Designing a minibinder against a Bacteroidota DUF4890 protein

How do you grip a surface where oily side chains sit right beside charged ones? That is the problem posed by our target, a DUF4890 domain-containing protein from Bacteroidota. Its largely helical site mixes leucines, phenylalanines and tyrosines with many lysines, so a partner has to cover nonpolar surface without stranding charges away from water.

Here is the target: MKNTIILALFILFTAAIPAKAQNKKLNAEQKTELKQRFEDYRARLNLNPIQATEVRAIDSAYLMGLAELKKSSSGKFAKLKKFKGISADRDKKMKGVLNDTQYKQYLEFKEEMKQELKEMNQKQ

And here is our starting minibinder, 72 residues long: PSRAERRRARAAAGMSEDEVEDEEIIEAAKDPDTELALRLFVAFLRSPSPEESLRLAFGLMMVADPLEGVLA

Predicted complex (target, then binder):
Amino acid sequence: MKNTIILALFILFTAAIPAKAQNKKLNAEQKTELKQRFEDYRARLNLNPIQATEVRAIDSAYLMGLAELKKSSSGKFAKLKKFKGISADRDKKMKGVLNDTQYKQYLEFKEEMKQELKEMNQKQ
Amino acid sequence: PSRAERRRARAAAGMSEDEVEDEEIIEAAKDPDTELALRLFVAFLRSPSPEESLRLAFGLMMVADPLEGVLA
């Protein structure tokens, strides 16, 4: 069995190439697809400017925490324990920044992403 | 069989410590959603490039809820 989770996530970020000019624009669009995913996610939440700054800071801290964790010499179980903390901290901070309606949209977006990955994995 | 027993059997079968740890982590999953998150996590740890690592990290941000019950 191939590693379908990596393939599915890769498809999620590289699917549906636009019909525009192909060469250097295609490569630039592939490089910016991840930025577009972050923008779509944040746009879904209808953030005011203060919330937008706070959400970016929360997510930046999450990503930096993961990068530091990956580089550390800790064993994988120790890294998993740290990841649980990083994930729980992010959810707590997001719950504190978002109002109830925004938090529901946040959970709905996450569920949609999860279902997309499951559907891609199941087609294997 | 206990986790310790499975670990010893896998070592006796010639699996690398890295492969054994990945499987032990994934086996901690109590449901398919947690399994997906743990598979993304081990893939993130193994990812060879910064771009792939960031894509997997975004995936983790979206699908890995607080993993209560994993390593409880």
């Amino acid at each position: 069995m191939k590693n379908t989770i990596i393939l599915a996530l890769f498809i999620l970020f590289t699917a549906a190439i636009p019909a525009k000019a192909q060469n250097k624009k295609l490569n630039a669009e592939q490089k910016t697809e991840l930025k577009q995913r972050f923008e779509d996610y944040r746009a879904r939440l209808n953030l005011n400017p203060i919330q937008a700054t706070e959400v970016r800071a929360i997510d930046s801290a999450y990503l930096m925490g993961l990068a530091e964790l990956k580089k550390s010499s800790s064993g994988k179980f120790a890294k998993l324990k740290k990841f649980k903390g990083i994930s729980a901290d992010r959810d707590k901070k997001m719950k504190g920044v978002l109002n109830d309606t925004q938090y529901k949209q946040y959970l709905e977006f996450k569920e949609e992403m999860k279902q997309e990955l499951k559907e891609m994995n199941q087609k294997q | 069989p206990s986790r310790a027993e499975r670990r010893r059997a896998r070592a006796a079968a010639g699996m690398s410590e890295d492969e054994v740890e990945d499987e032990e982590i994934i086996e901690a999953a109590k449901d398919p959603d947690t399994e997906l998150a743990l598979r993304l996590f081990v893939a993130f740890l193994r990812s060879p490039s910064p771009e792939e690592s960031l894509r997997l990290a975004f995936g983790l941000m979206m699908v890995a809820d607080p993993l209560e019950g994993v390593l409880a």

None of these binders has been made or assayed; structures and outcomes alike are computed. A script chooses the mutations and applies them to the best design so far, which I'll call the template.

1. As a result of R55I+M61L, predicted affinity toward the target is lost, so we keep the starting template. The binder's Met61 reaches among target Phe38, Asp59, Tyr62, Leu63 and Arg90, whereas leucine keeps only Tyr62 and Arg90 and loses the backbone hydrogen bonds to them. The pose shifts, and binder position 55 moves from target Phe13 to Leu9, Leu26 and Leu34. Branched leucine may fit less well than flexible methionine, though either mutation could be responsible.

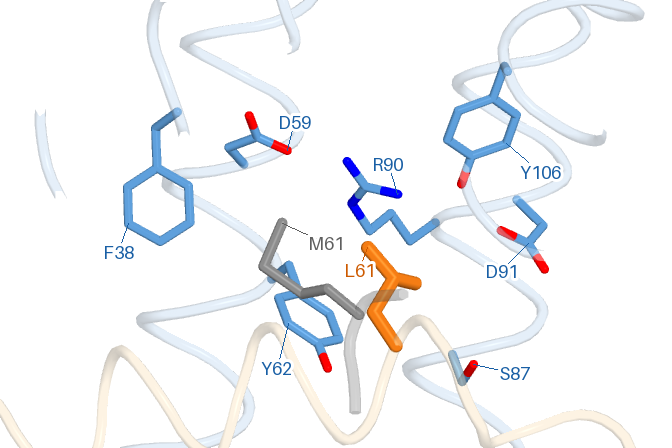
M61L near target Phe38, Tyr62 and Arg90, with the old side chain gray, the new one orange and target residues blue. Here and below, any dashes link polar atoms that lie close in one sampled model; the text counts only contacts that most of the models share.

2. With M61V+M62E in place, the binder is predicted to hold the target far more loosely, and the template stays. The pose shifts, and the binder's short Val61 finds no lasting contact. Its Glu62 lies against target Lys110, abandoning Tyr41, Phe109 and Met113, which methionine covers. The likely cost is uncovering neighboring hydrophobic patches while bringing a charge to one of them.

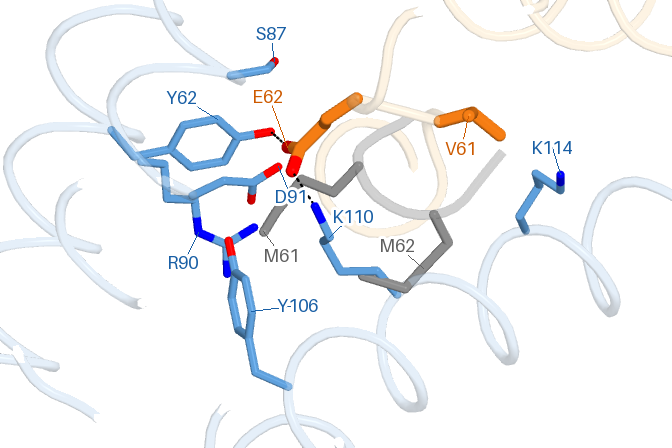
M61V+M62E near target Tyr62, Arg90 and Lys110, with the old binder laid onto the new pose.

3. The modelled interaction between the target and the I25E+L45V design suffers badly, so neither mutation is kept. In the template, binder Ile25 rests on target Lys76 and Phe77, and binder Leu45 on Lys76 and Lys79. Both replacements merely graze the target, and binder Asp18 loses its salt bridge to Lys76. You might expect glutamate to suit a lysine, but much of lysine is hydrocarbon, and that stem may need nonpolar cover.

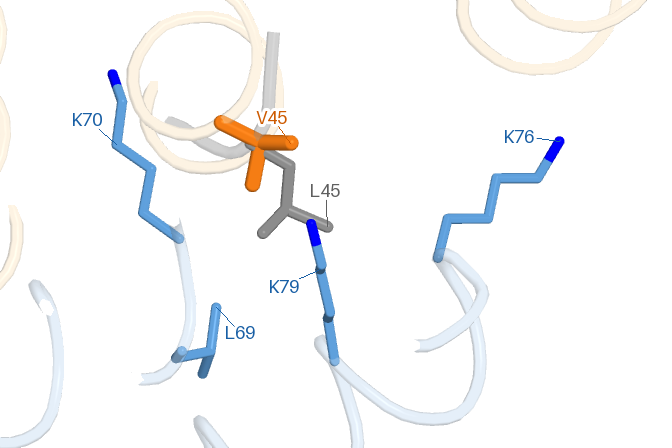
L45V with target Leu69, Lys70, Lys76 and Lys79.

4. For A43Q+L71M, we'd expect binding on par with the template's, and the template stands. Binder position 43 trades target Ile6 for Thr4, while Met71 lets go of target Phe77, Leu80 and Lys81, which leucine touches. That suggests the packing of the binder's tail is dispensable.

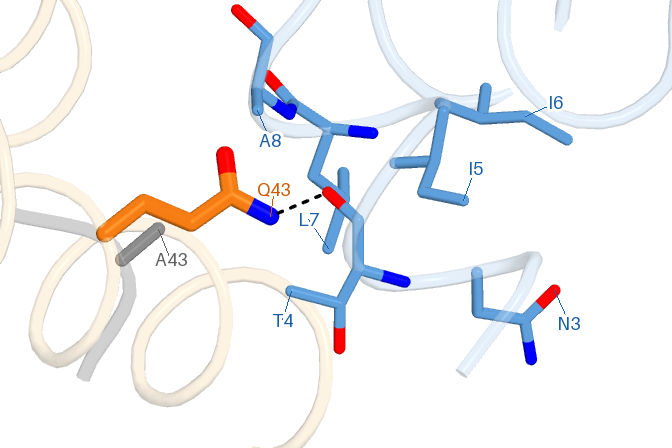
A43Q beside target Thr4, Ile5 and Ile6.

5. Note that F44V+F58M is expected to leave the complex about as stable as before, so we don't carry it forward. Binder Val44 gives up packing against target Leu66 and Lys70 but retains the backbone hydrogen bond to Lys70, which binder Leu45 now engages too. Binder Met58 keeps target Leu34 and Phe38 and exchanges Phe13 and Arg37 for Leu63. Other nonpolar side chains can apparently stand in for these rings.

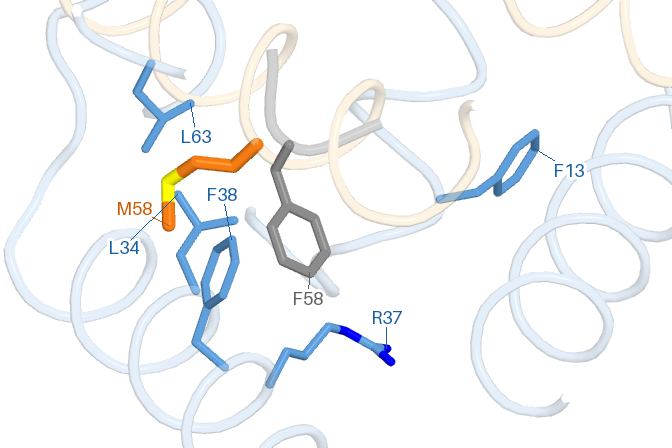
F58M among target Leu34, Arg37, Phe38 and Leu63.

6. Next is D18P+F44D, a large predicted regression from the template, which we retain. The binder can't be placed reliably, so there are no new contacts to interpret. Proline removes the charge that binder Asp18 offers target Lys76 and may disturb the second helix. Aspartate puts a charge where binder Phe44 meets target Leu66. Either could plausibly do the damage.

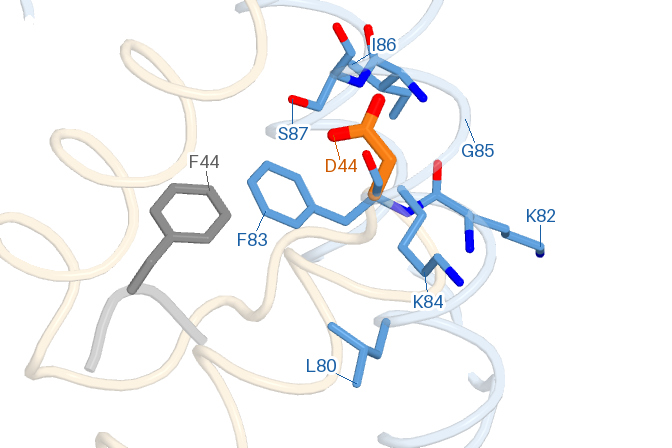
F44D laid onto the earlier design's pose, with target Leu80, Phe83 and Lys84.

7. As a result of A28L+E51L, predicted affinity is gained, and this design becomes the template. Binder Ala28 has no stable partner, but leucine reaches the ring of target Phe77. Binder Glu51 only brushes target Gln30, whereas leucine settles against Asn27, Gln30 and Lys31. Leucine suits helices and can pack against the carbon portions of polar residues. Added packing at both places probably helps, though we can't divide the credit.

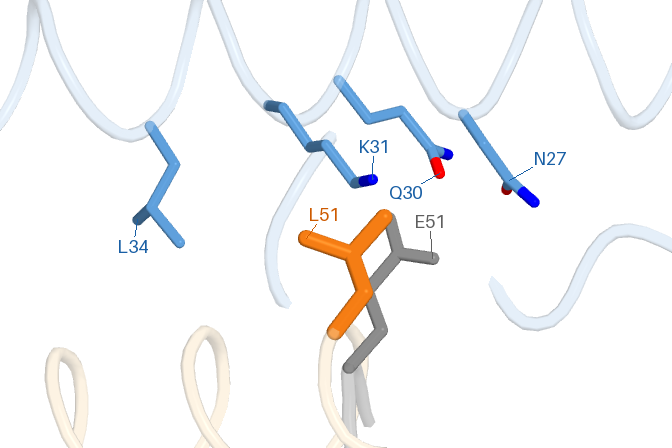
E51L with target Asn27, Gln30, Lys31 and Leu34.

8. Once F41A+P66E is introduced, the binder is expected to bind far more loosely, so we set it aside. Binder Phe41 spans target Leu69, Lys79, Leu80 and Phe83; alanine reaches only Phe83. Binder position 66 leaves target Ala88 and forms a salt bridge with Lys114. My reading is that the new charge pair can't make up for the missing ring.

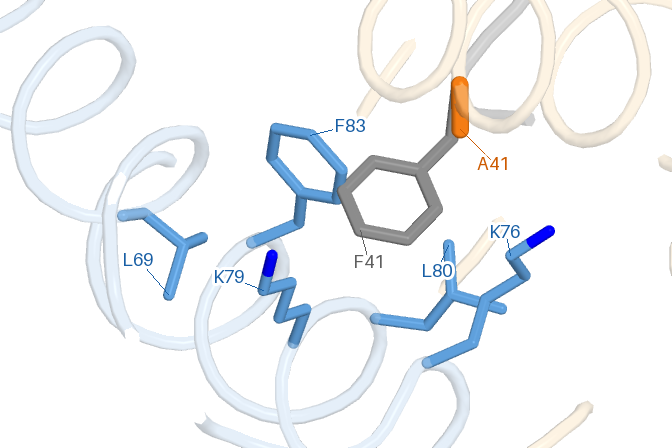
F41A facing target Leu69, Lys79, Leu80 and Phe83.

9. The computed interaction between the target and the E52D+L67M design is essentially unaffected, and the template is unchanged. Binder Met67 covers target Phe83 and Lys84 as leucine does, adding a backbone hydrogen bond to Lys84. Binder Asp52 picks up target Phe10. Both mutations conserve the chemistry, and the extra contacts bring no evident advantage.

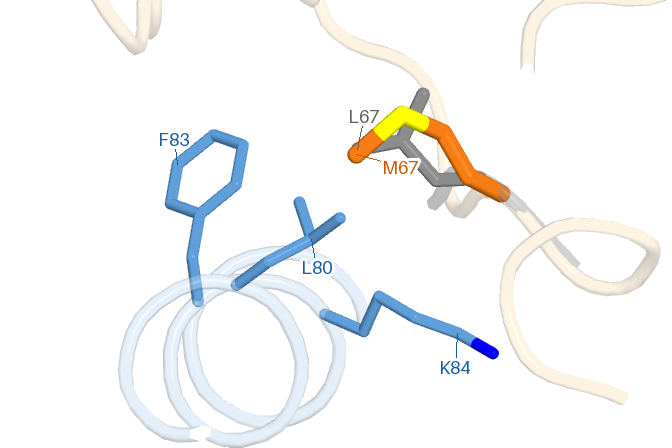
L67M beside target Leu80, Phe83 and Lys84.

10. For F41L+A57Y, we'd expect much weaker binding than the template's, so both are dropped. Binder Leu41 holds target Leu80 and Phe83 but loses Leu69 and Lys79. Where binder Ala57 hardly reaches the target, tyrosine contacts Phe38, Tyr62, Leu63 and Leu66 and hydrogen bonds to the backbone of Asp59. Those gains don't explain the result. Perhaps the ring at 41 is missed, or the bulky tyrosine unsettles the fit elsewhere.

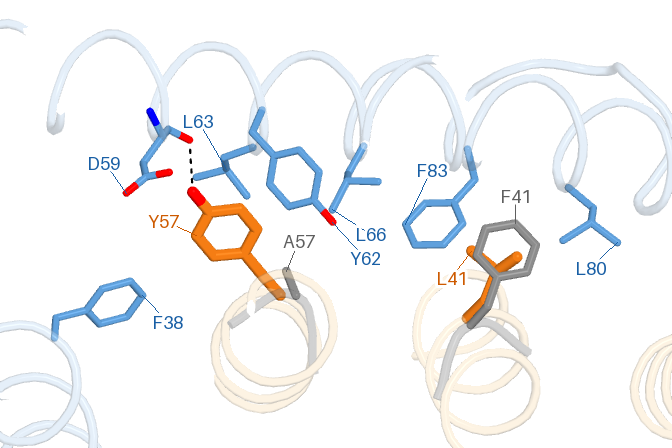
F41L+A57Y with target Phe38, Asp59, Tyr62, Leu80 and Phe83.

11. Note that D18Y+I25K is expected to weaken the complex greatly, leaving the template in place. Binder Tyr18 can't form aspartate's salt bridge with target Lys76, and binder Lys25 replaces packing on Lys76 and Phe77 with a positive charge near that same lysine. Binder Glu21 and Leu28 also lose target Phe77. Repulsion and lost packing probably compound each other.

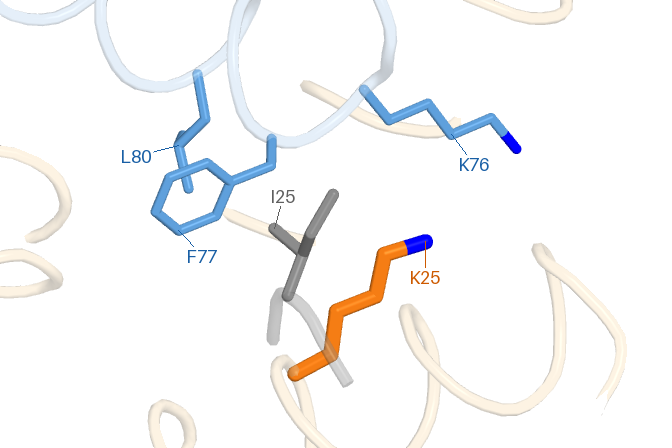
I25K near target Lys76, Phe77 and Leu80.

12. Next is E21D+V70E, with no real predicted change from the template, which we keep. The shorter binder Asp21 loses target Phe77 and only skims Lys76. Binder Glu70 gives up valine's hold on target Leu80 and Lys84, while nearby binder Glu68 gains target Ser87 and Ala88. The lost contacts may be minor, or the new ones may compensate.

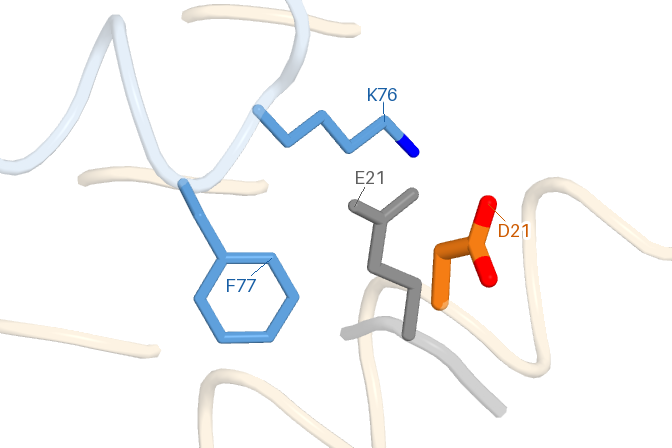
E21D beside target Lys76 and Phe77.

13. As a result of L40E+M61W, computed affinity falls, and neither mutation goes forward. Binder Leu40 is only marginally in touch with target Leu117, and glutamate finds no partner. Binder Trp61 keeps target Tyr62 and Arg90 but leaves Phe38, Asp59 and Leu63 for Tyr41, Tyr106, Phe109 and Lys110, hydrogen bonding to Tyr106. Alongside the leucine and valine designs, this suggests that methionine's slender shape matters more than bulk, although each carries a second mutation.

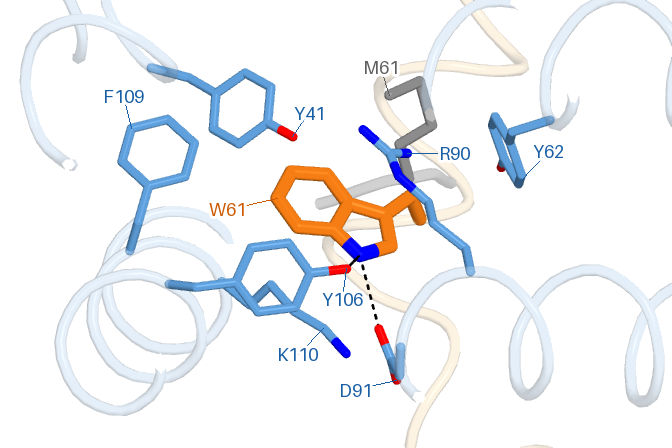
M61W among target Tyr41, Tyr62, Arg90, Tyr106 and Phe109.

14. Once G59A+P66A is introduced, the binder is predicted to bind more tightly, giving us a new template. Binder Ala59 reaches target Leu117, which glycine does not, while Ala66 gives up proline's contact with target Ala88. Both positions lie in the binder's fourth helix, and alanine favors a helix much more than glycine or proline does. The gain may therefore come from a steadier helix as well as the new contact, but neither mutation is tried alone.

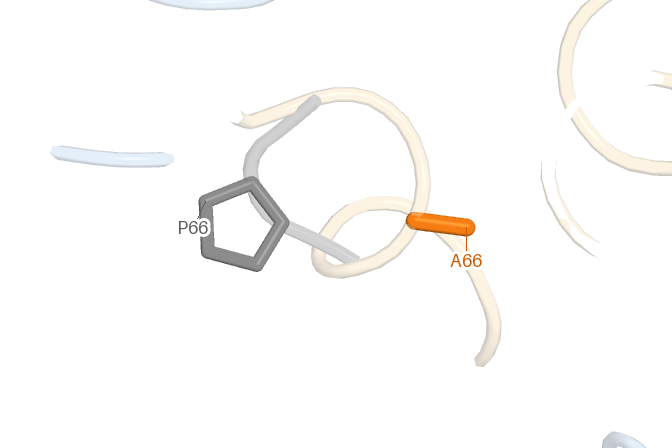
P66A, with the old binder laid onto the new pose and no target residue close enough to draw.

15. The predicted interaction between the target and the I25E+L36H design suffers heavily, so the template holds. Binder His36 packs against target Leu117 and Asn121, where leucine makes only glancing contact. Binder Glu25 still lies on target Lys76 and Phe77, but Lys76 loses its salt bridge with binder Asp18 and its backbone hydrogen bond with binder Glu21. Again, a charge at 25 seems to disrupt this patch.

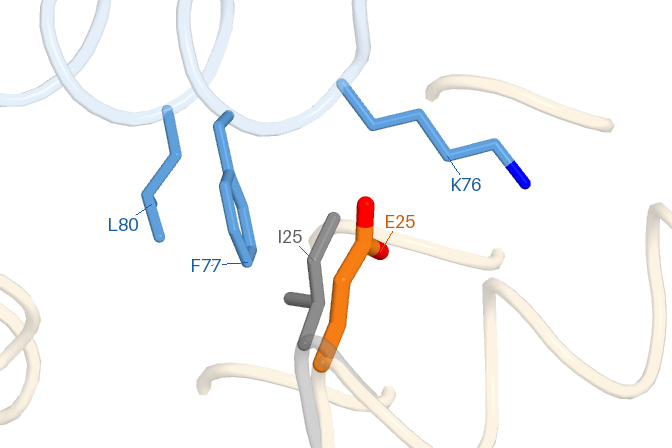
I25E with target Lys76, Phe77 and Leu80.

16. For P32E+V63I, we'd expect binding to match the template's, so we don't adopt it. Binder Glu32 makes a hydrogen bond to target Gln122 that proline lacks, and Ile63 extends valine's packing from target Lys114 to Leu117. A hydrogen bond at the rim competes with water, which may be why so little changes.

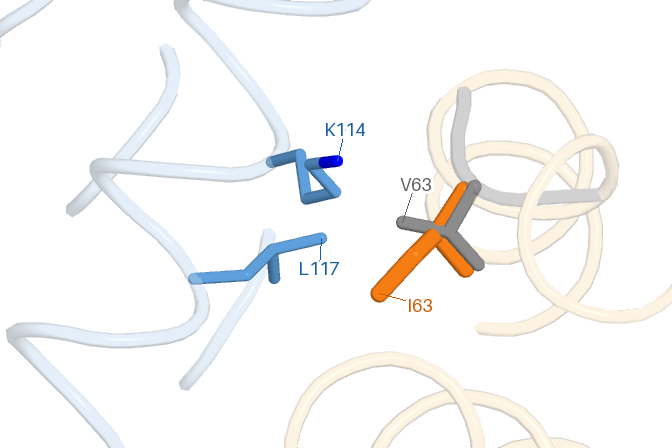
V63I beside target Lys114 and Leu117.

17. Note that V63I+L71A is expected to leave the complex about as strong, and the template remains. This time binder Ile63 touches only target Lys114, as valine does. Binder Ala71 loses target Leu80 and Lys81, but its neighbor Ala72 takes over Leu80. The tail again appears adaptable.

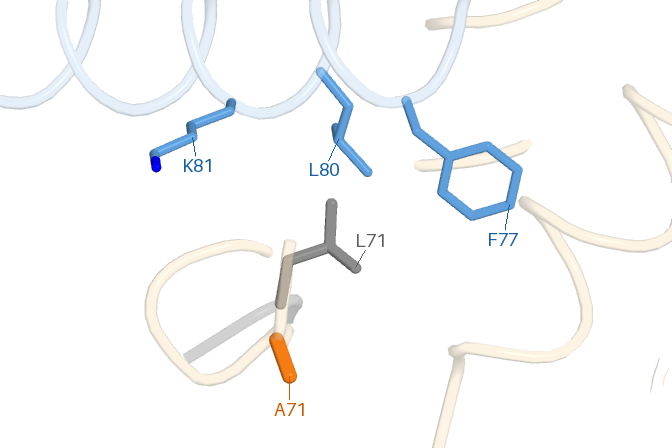
L71A near target Phe77, Leu80 and Lys81.

The best design overall is design 14, which carries A28L+E51L+G59A+P66A. It has a confidently modelled interface and is predicted to bind far better than the starting binder.

Here is its sequence: PSRAERRRARAAAGMSEDEVEDEEIIELAKDPDTELALRLFVAFLRSPSPLESLRLAFALMMVADALEGVLA

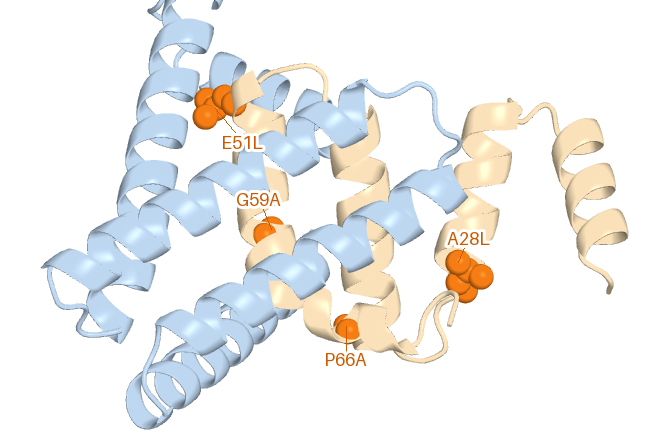
The whole final complex, with the target pale blue, the binder pale orange and the side chains of A28L+E51L+G59A+P66A as orange spheres.

So what does this target want? Because the mutations come in pairs, the lessons for single positions are inferences. The predictions favor a hydrophobic center, with an aromatic ring at binder position 41 against target Lys79, Leu80 and Phe83. They favor flexible methionines at binder positions 61 and 62, the first against target Phe38 and Tyr62, the second against Tyr41, Phe109 and Met113. Around target Lys76 and Phe77, they favor nonpolar cover from binder Ile25, with Asp18 and Asp22 supplying salt bridges nearby.

Beyond that center, the predictions favor leucines at binder positions 28 and 51 to extend the packing, and helix-friendly alanines at 59 and 66. They tolerate the nonpolar substitutes tried at 44, 58, 63 and 67, and ask little of the tail at 70 and 71. What they disfavor in the binder is a charge of either sign at 25, a smaller side chain at 41, and branched or bulky replacements at 61. Less certainly, they also argue against acids at 44 and 62, proline at 18 and a large ring at 57.